The target was the NIF system FeS cluster assembly NifU N-terminal domain-containing protein from Phytoplasma.

Target sequence: MPERNKMFDAKKHEIIMKHYHNPQNQTDVRLPGYIPFEKQTSYCGDKVIIQLKCDNNKIIDIKYEANICSICVASASVMSVYLQHLTKTQTLNKINHFMAMVQNQTYDSTLLNSDLKSFDIVYQLPGKINCVLLPWQTLQEFLLG

Starting minibinder sequence: MEEIRRMLEREKERVEAAAPEVFVALFGDDDASPEERARYVRELRMYHREIRLLERMLEELDN

Folding the sequences together gives this model.
Amino acid sequence: MPERNKMFDAKKHEIIMKHYHNPQNQTDVRLPGYIPFEKQTSYCGDKVIIQLKCDNNKIIDIKYEANICSICVASASVMSVYLQHLTKTQTLNKINHFMAMVQNQTYDSTLLNSDLKSFDIVYQLPGKINCVLLPWQTLQEFLLG
Amino acid sequence: MEEIRRMLEREKERVEAAAPEVFVALFGDDDASPEERARYVRELRMYHREIRLLERMLEELDN
């Protein structure tokens, strides 16, 4: 297949659109028992606020506030679904591989499910890589901090 | 039957070339209004549905 067709994949488009149009775990309500943190970047011009609930060094639930570009919304939604019930170490490992994939770098595909792998087409959207990375970087920085 | 297959394949190629442009408009254009974004979502859903229909029709020609 020609490399131009790498951008087109109807199944990957549908997954990304689903998370944009019907985002999971999005809220603007401050939730008791959650730890809020945020990051803003000039690349997409927006801010991501994450609220994280943890128990015994495991992520129990992830919520976020989406006043952010469309691809960042889709990215935050898919992150919030697939990083639940992981330890800090497991979460950081999955974050590293997702971010490597989005940046078209070597990654272990066995660590990312098919919905997460749908974002591998974003490398071909110039100027949007940092928008996709923003929710993941926000969580990563908190966990490392 | 060969002429029908070629027609379906050409139409599938047309949609496969158009859908990425709408995807880029939806996710790559920060200036789009909420109304424009809603239109892009509908257009992209329509293109994806058309592709699935065309794929089914091509498979049926093989059976």

All structures and binding effects described here were computed, not measured.

## Trial 1: P20Q

The binder bearing P20Q was predicted to outperform the starting design. In the binder's first helix, Pro20 had rested against the target's Phe8, whereas Gln20 hydrogen-bonded to the target's His13 and Gln124. Glutamine's flexible amide probably reached polar partners that proline's ring could not use. This variant became the working design.

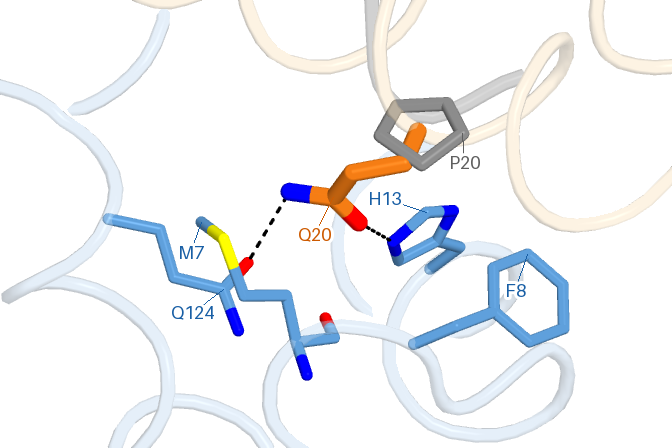
P20Q is shown with the old side chain in gray, the new one in orange, and target residues Met7, Phe8, His13 and Gln124 in blue. Here and below, any dashes link polar atoms that lie close in one sampled model; the text counts only contacts that most of the models share.

## Trial 2: E16M and D30P

For the variant with E16M and D30P, predicted affinity fell relative to the working design. Met16, in the first helix, lay against the target's Phe8 as Glu16 had. In the binder's loop, Pro30 gave up Asp30's salt bridge to the target's Lys128 and made no lasting contact. The lost charge pair was a plausible cause, although the mutations were not separated. Both were discarded.

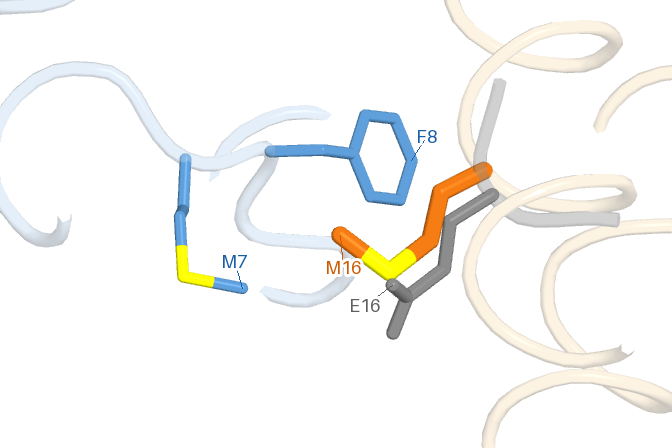
E16M is shown beside the target's Met7 and Phe8.

## Trial 3: F23A

The computed affinity conferred by F23A trailed far behind that of the working design. Phe23, in the first helix, had nestled among the target's His13, Ile16, Ile121 and Leu125, and the variant could not be placed reliably on the target. Alanine presumably left this largely hydrophobic patch unfilled, with nothing to compensate. Phe23 stayed.

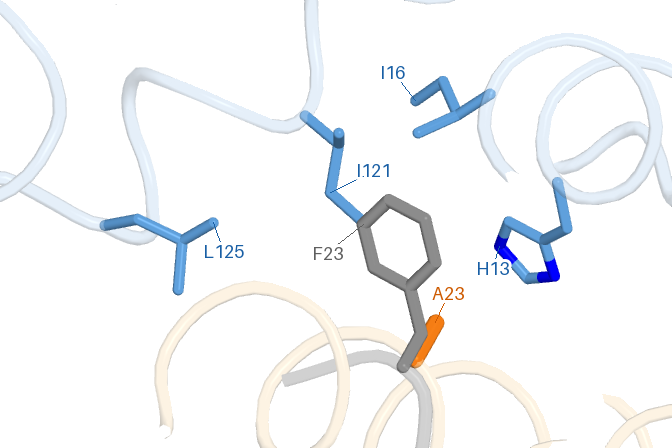
F23A is shown with the target's His13, Ile16, Ile121 and Leu125.

## Trial 4: F27Y and I51V

Together, F27Y and I51V made the binder far inferior to the working design in modelled binding. Phe27, in the first helix, had contacted the target's Ile16, Met17, Tyr20, Ser70, Ile71 and Leu125, while Ile51, in the second, had touched the target's Phe8. No dependable complex emerged. Tyrosine's hydroxyl may have suited the mostly nonpolar site poorly, but the shorter valine could also have contributed. Neither was kept.

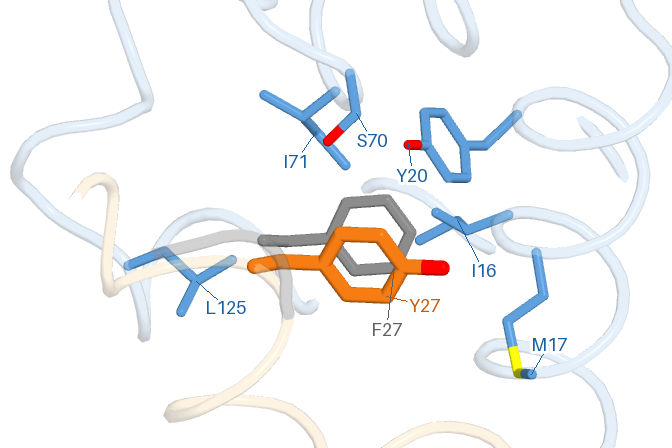
F27Y is shown among the target's Ile16, Met17, Tyr20, Ser70, Ile71 and Leu125.

## Trial 5: F27M

Against the working design, F27M was predicted to give a poorer binder. Met27 retained contact with the target's Ile16, Ser70, Ile71 and Leu125 but not Met17 or Tyr20. A flexible hydrophobic chain apparently covered this site less fully than a broad ring, and the mutation was dropped.

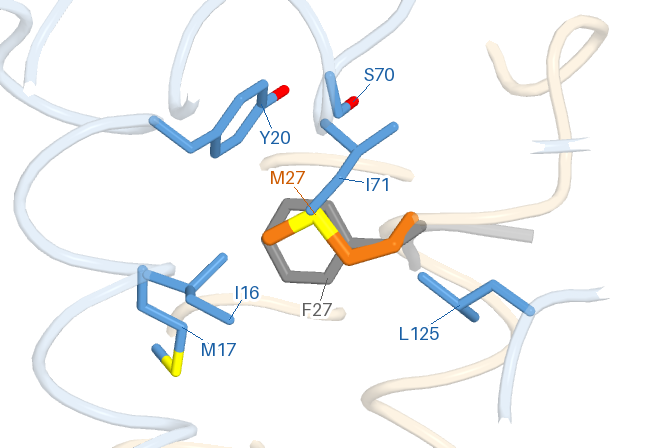
F27M is shown among the target's Ile16, Met17, Tyr20, Ser70, Ile71 and Leu125.

## Trial 6: F27Q

The binder bearing F27Q was predicted to underperform the working design by a wide margin. Phe27's packing gave way to an uncertain binding position. Glutamine is close to methionine in size, so its greater cost suggested that the site disfavored a polar amide. Phe27 remained.

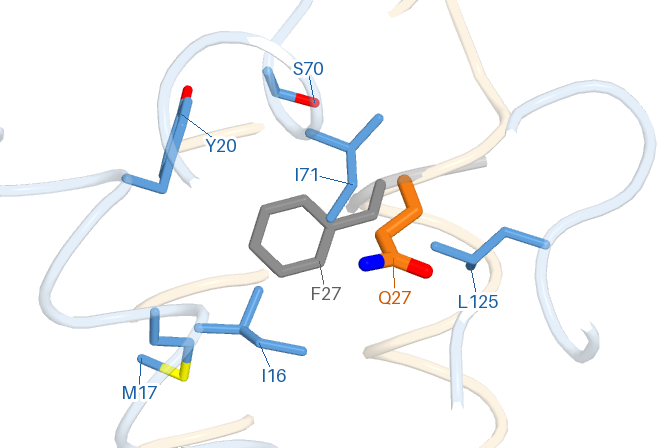
F27Q is overlaid on the earlier design's pose, near the target's Ile16, Met17, Tyr20, Ser70, Ile71 and Leu125.

## Trial 7: G28T and R37K

For the variant with G28T and R37K, predicted affinity rose. Gly28, in the first helix, had only grazed the target's Leu125 and Lys128, and Thr28 supplied a side chain that packed against both. In the second helix, Arg37 had brushed the target's Tyr20 and Ser70, whereas Lys37 hydrogen-bonded to Ser70. The binder's Phe27 also lost contact with the target's Met17. Either mutation might have produced the gain, and both entered the working design.

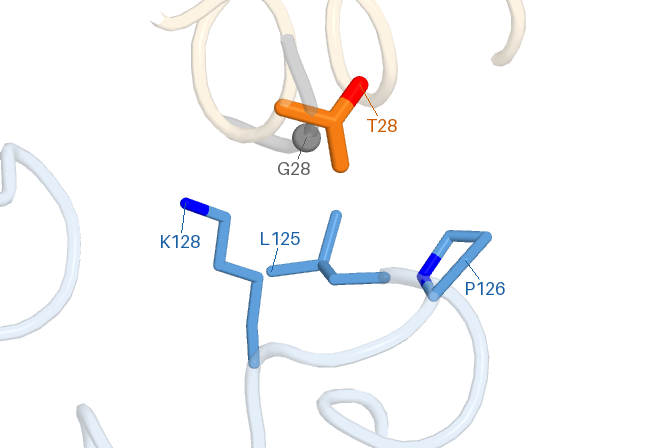
G28T is shown beside the target's Leu125, Pro126 and Lys128.

## Trial 8: E16Q

The computed affinity conferred by E16Q roughly equaled that of the working design. Gln16 leaned on the target's Phe8 just as Glu16 had, suggesting that this contact did not need a negative charge. Glu16 was retained.

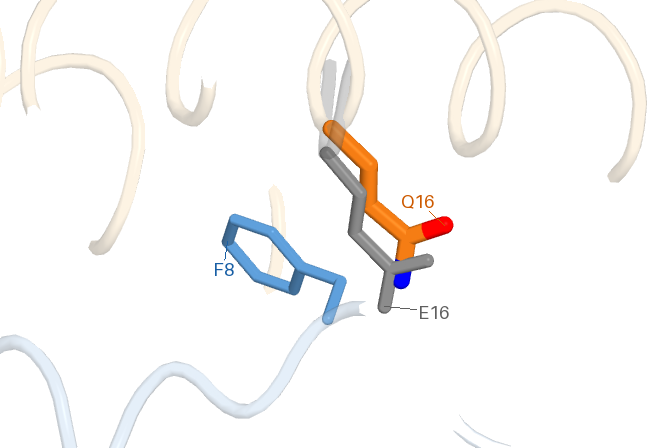
E16Q is shown next to the target's Phe8.

## Trial 9: K37R

In modelled binding, K37R left the binder on par with the working design. Restoring arginine exchanged Lys37's hydrogen bond to the target's Ser70 for glancing contact with Tyr20 and Ser70. Because this reversal mattered so little, Thr28 probably accounted for most of the gain in trial 7. Lys37 stayed.

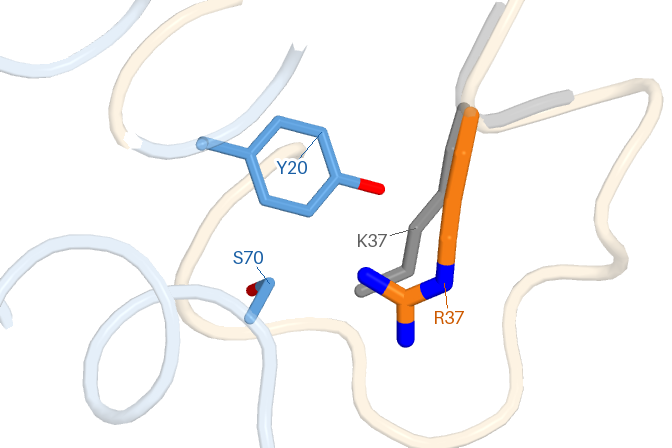
K37R is shown near the target's Tyr20 and Ser70.

## Trial 10: L26H and L44K

Against the working design, L26H with L44K was predicted to give a much poorer binder. Leu26, in the first helix, had lain against the target's Tyr20, and Leu44, in the second, against the target's Met17. The variant had no trustworthy placement. Polar or charged groups likely disrupted these greasy contacts, though the share of each mutation was unknown. Both were rejected.

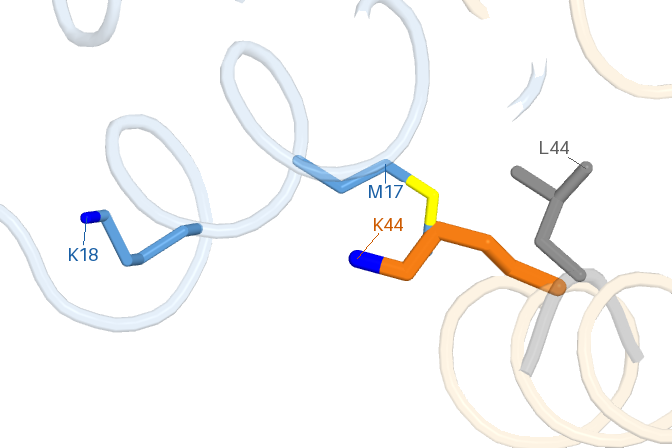
L44K is overlaid on the earlier design's pose, beside the target's Met17 and Lys18.

## Trial 11: L26A and F27Y

The binder bearing L26A and F27Y was predicted to perform far below the working design, and its position on the target was unresolved. Alanine removed most of the side chain that had met the target's Tyr20, while tyrosine again brought a hydroxyl to Phe27's hydrophobic site. Either could have been responsible, and neither was carried forward.

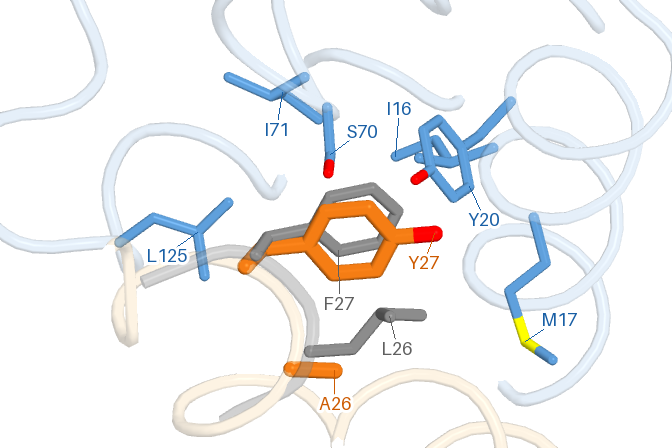
F27Y and L26A are shown with the target's Ile16, Met17, Tyr20, Ser70, Ile71 and Leu125.

## Trial 12: F23G and F27W

For the variant with F23G and F27W, predicted affinity stayed about level. Gly23 surrendered Phe23's packing and merely skimmed the target's Met7, His13 and Leu125. Trp27 hydrogen-bonded to the target's His13 and packed against His13, Ile16, Met17, Ile71 and Leu125, leaving Tyr20 and Ser70.

The binder shifted as well. Its Leu26 moved from the target's Tyr20 to His13 and Met17, its Gln20 met Met7 but lost the bond to His13, and its Glu16 left Phe8. The larger tryptophan may have filled some of the space vacated at position 23, which would explain why this pair fared better than F23A. The working design was unchanged.

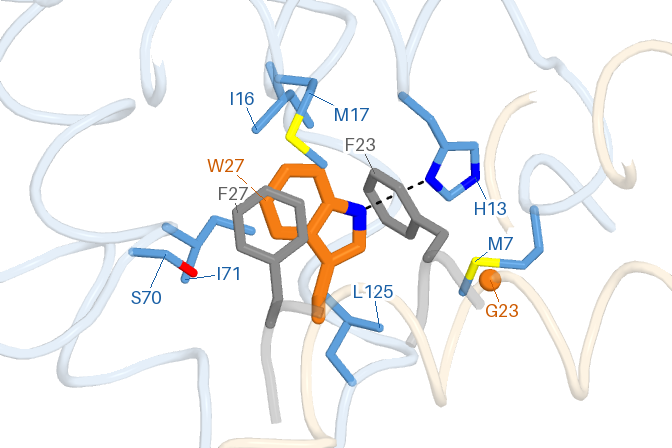
F27W and F23G are shown with the target's Met7, His13, Ile16, Met17, Ser70, Ile71 and Leu125.

## Trial 13: A19S and F27Y

The computed affinity conferred by A19S with F27Y lagged far behind that of the working design. Ala19, in the first helix, had touched the target's Phe8, but neither that contact nor Phe27's could be assessed in the uncertain complex. Tyr27 had now accompanied large losses with three different partner mutations, making it the likely cause, although it was never tested alone. Both mutations were set aside.

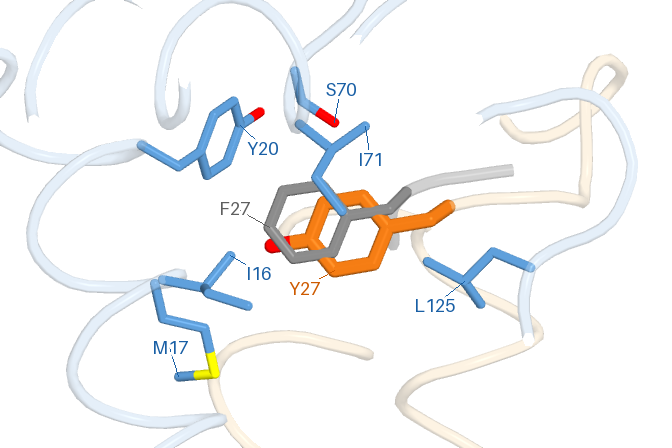
F27Y is shown amid the target's Ile16, Met17, Tyr20, Ser70, Ile71 and Leu125.

## Trial 14: L26N

In modelled binding, L26N made the binder inferior to the working design. Where Leu26 had packed against the target's Tyr20, Asn26 only brushed Met17, Tyr20 and Ser70. The binder's Lys37 lost its bond to Ser70, and new contacts from its Phe27 and Val41 to Met17 did not make up the difference. A nonpolar side chain seemed better suited to the tyrosine ring, so Leu26 stayed.

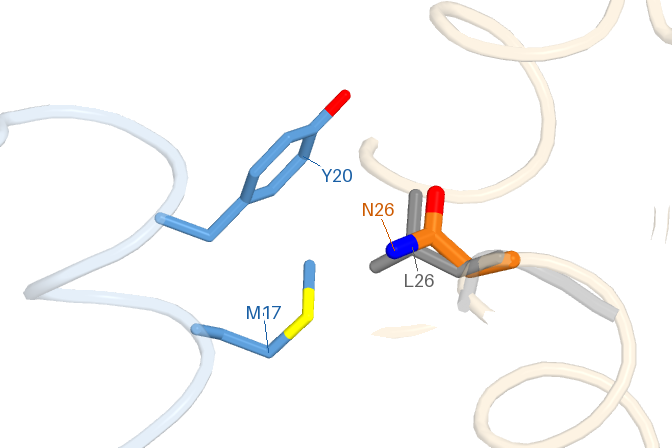
L26N is shown beside the target's Met17 and Tyr20.

## Trial 15: R45H

Against the working design, R45H was predicted to leave binding essentially unchanged. Arg45, in the second helix, had made only light contact with the target's Met17, His21 and Asn22. His45 settled against Met17, but the contacts did not explain why this brought no gain. Arg45 was kept.

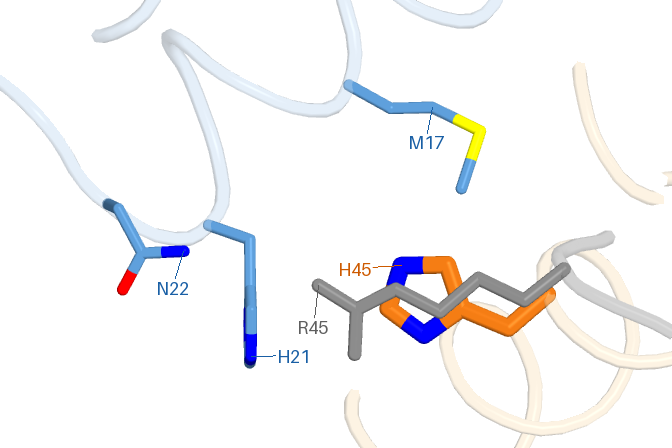
R45H is shown near the target's Met17, His21 and Asn22.

## Trial 16: H48F

The binder bearing H48F was predicted to outperform the working design by a wide margin. His48, in the second helix, had packed against the target's Ala10, His13 and Glu14. Phe48 preserved these contacts and reached Met17, while the binder's Ile51 gained contact with Ala10. A larger, nonpolar ring probably covered this face of the target helix better and cost less to bury. The mutation was adopted.

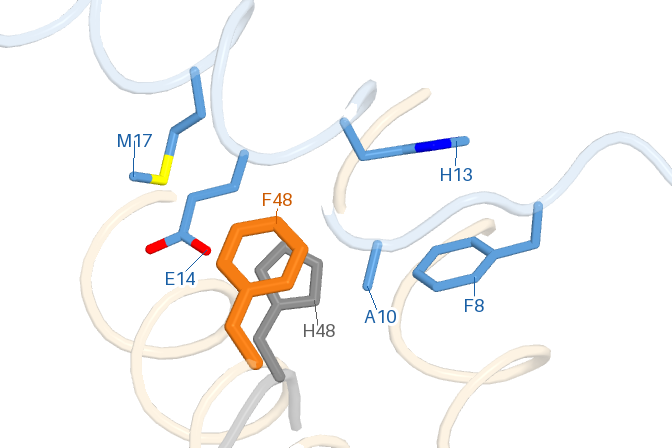
H48F is shown with the target's Phe8, Ala10, His13, Glu14 and Met17.

The best design overall combined P20Q, G28T, R37K and H48F. It was predicted to bind far better than the starting design, with a confidently modelled interface.

Final sequence: MEEIRRMLEREKERVEAAAQEVFVALFTDDDASPEEKARYVRELRMYFREIRLLERMLEELDN

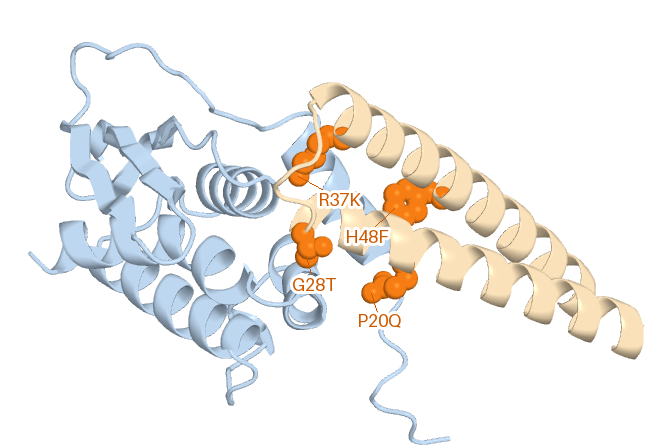
The final complex is shown with the target in pale blue, the binder in pale orange, and side chains that differ from the start as orange spheres.

Against this target, the predictions favored an aromatic core: binder Phe23 and Phe27 on the patch around the target's Ile16, Ile71, Ile121 and Leu125, and binder Phe48 over the target's Ala10, His13, Glu14 and Met17. They also favored leucine at binder position 26 against the target's Tyr20, glutamine at 20 for hydrogen bonds to the target's His13 and Gln124, and probably threonine at 28 against the target's Leu125 and Lys128. The binder's Asp30 and Arg52 formed salt bridges to the target's Lys128 and Glu14, respectively, though neither was tested alone. Binder positions 16, 37 and 45 tolerated some substitution.

The predictions argued against shrinking Phe23 without compensating bulk nearby, placing methionine, glutamine or probably tyrosine at position 27, and making position 26 polar.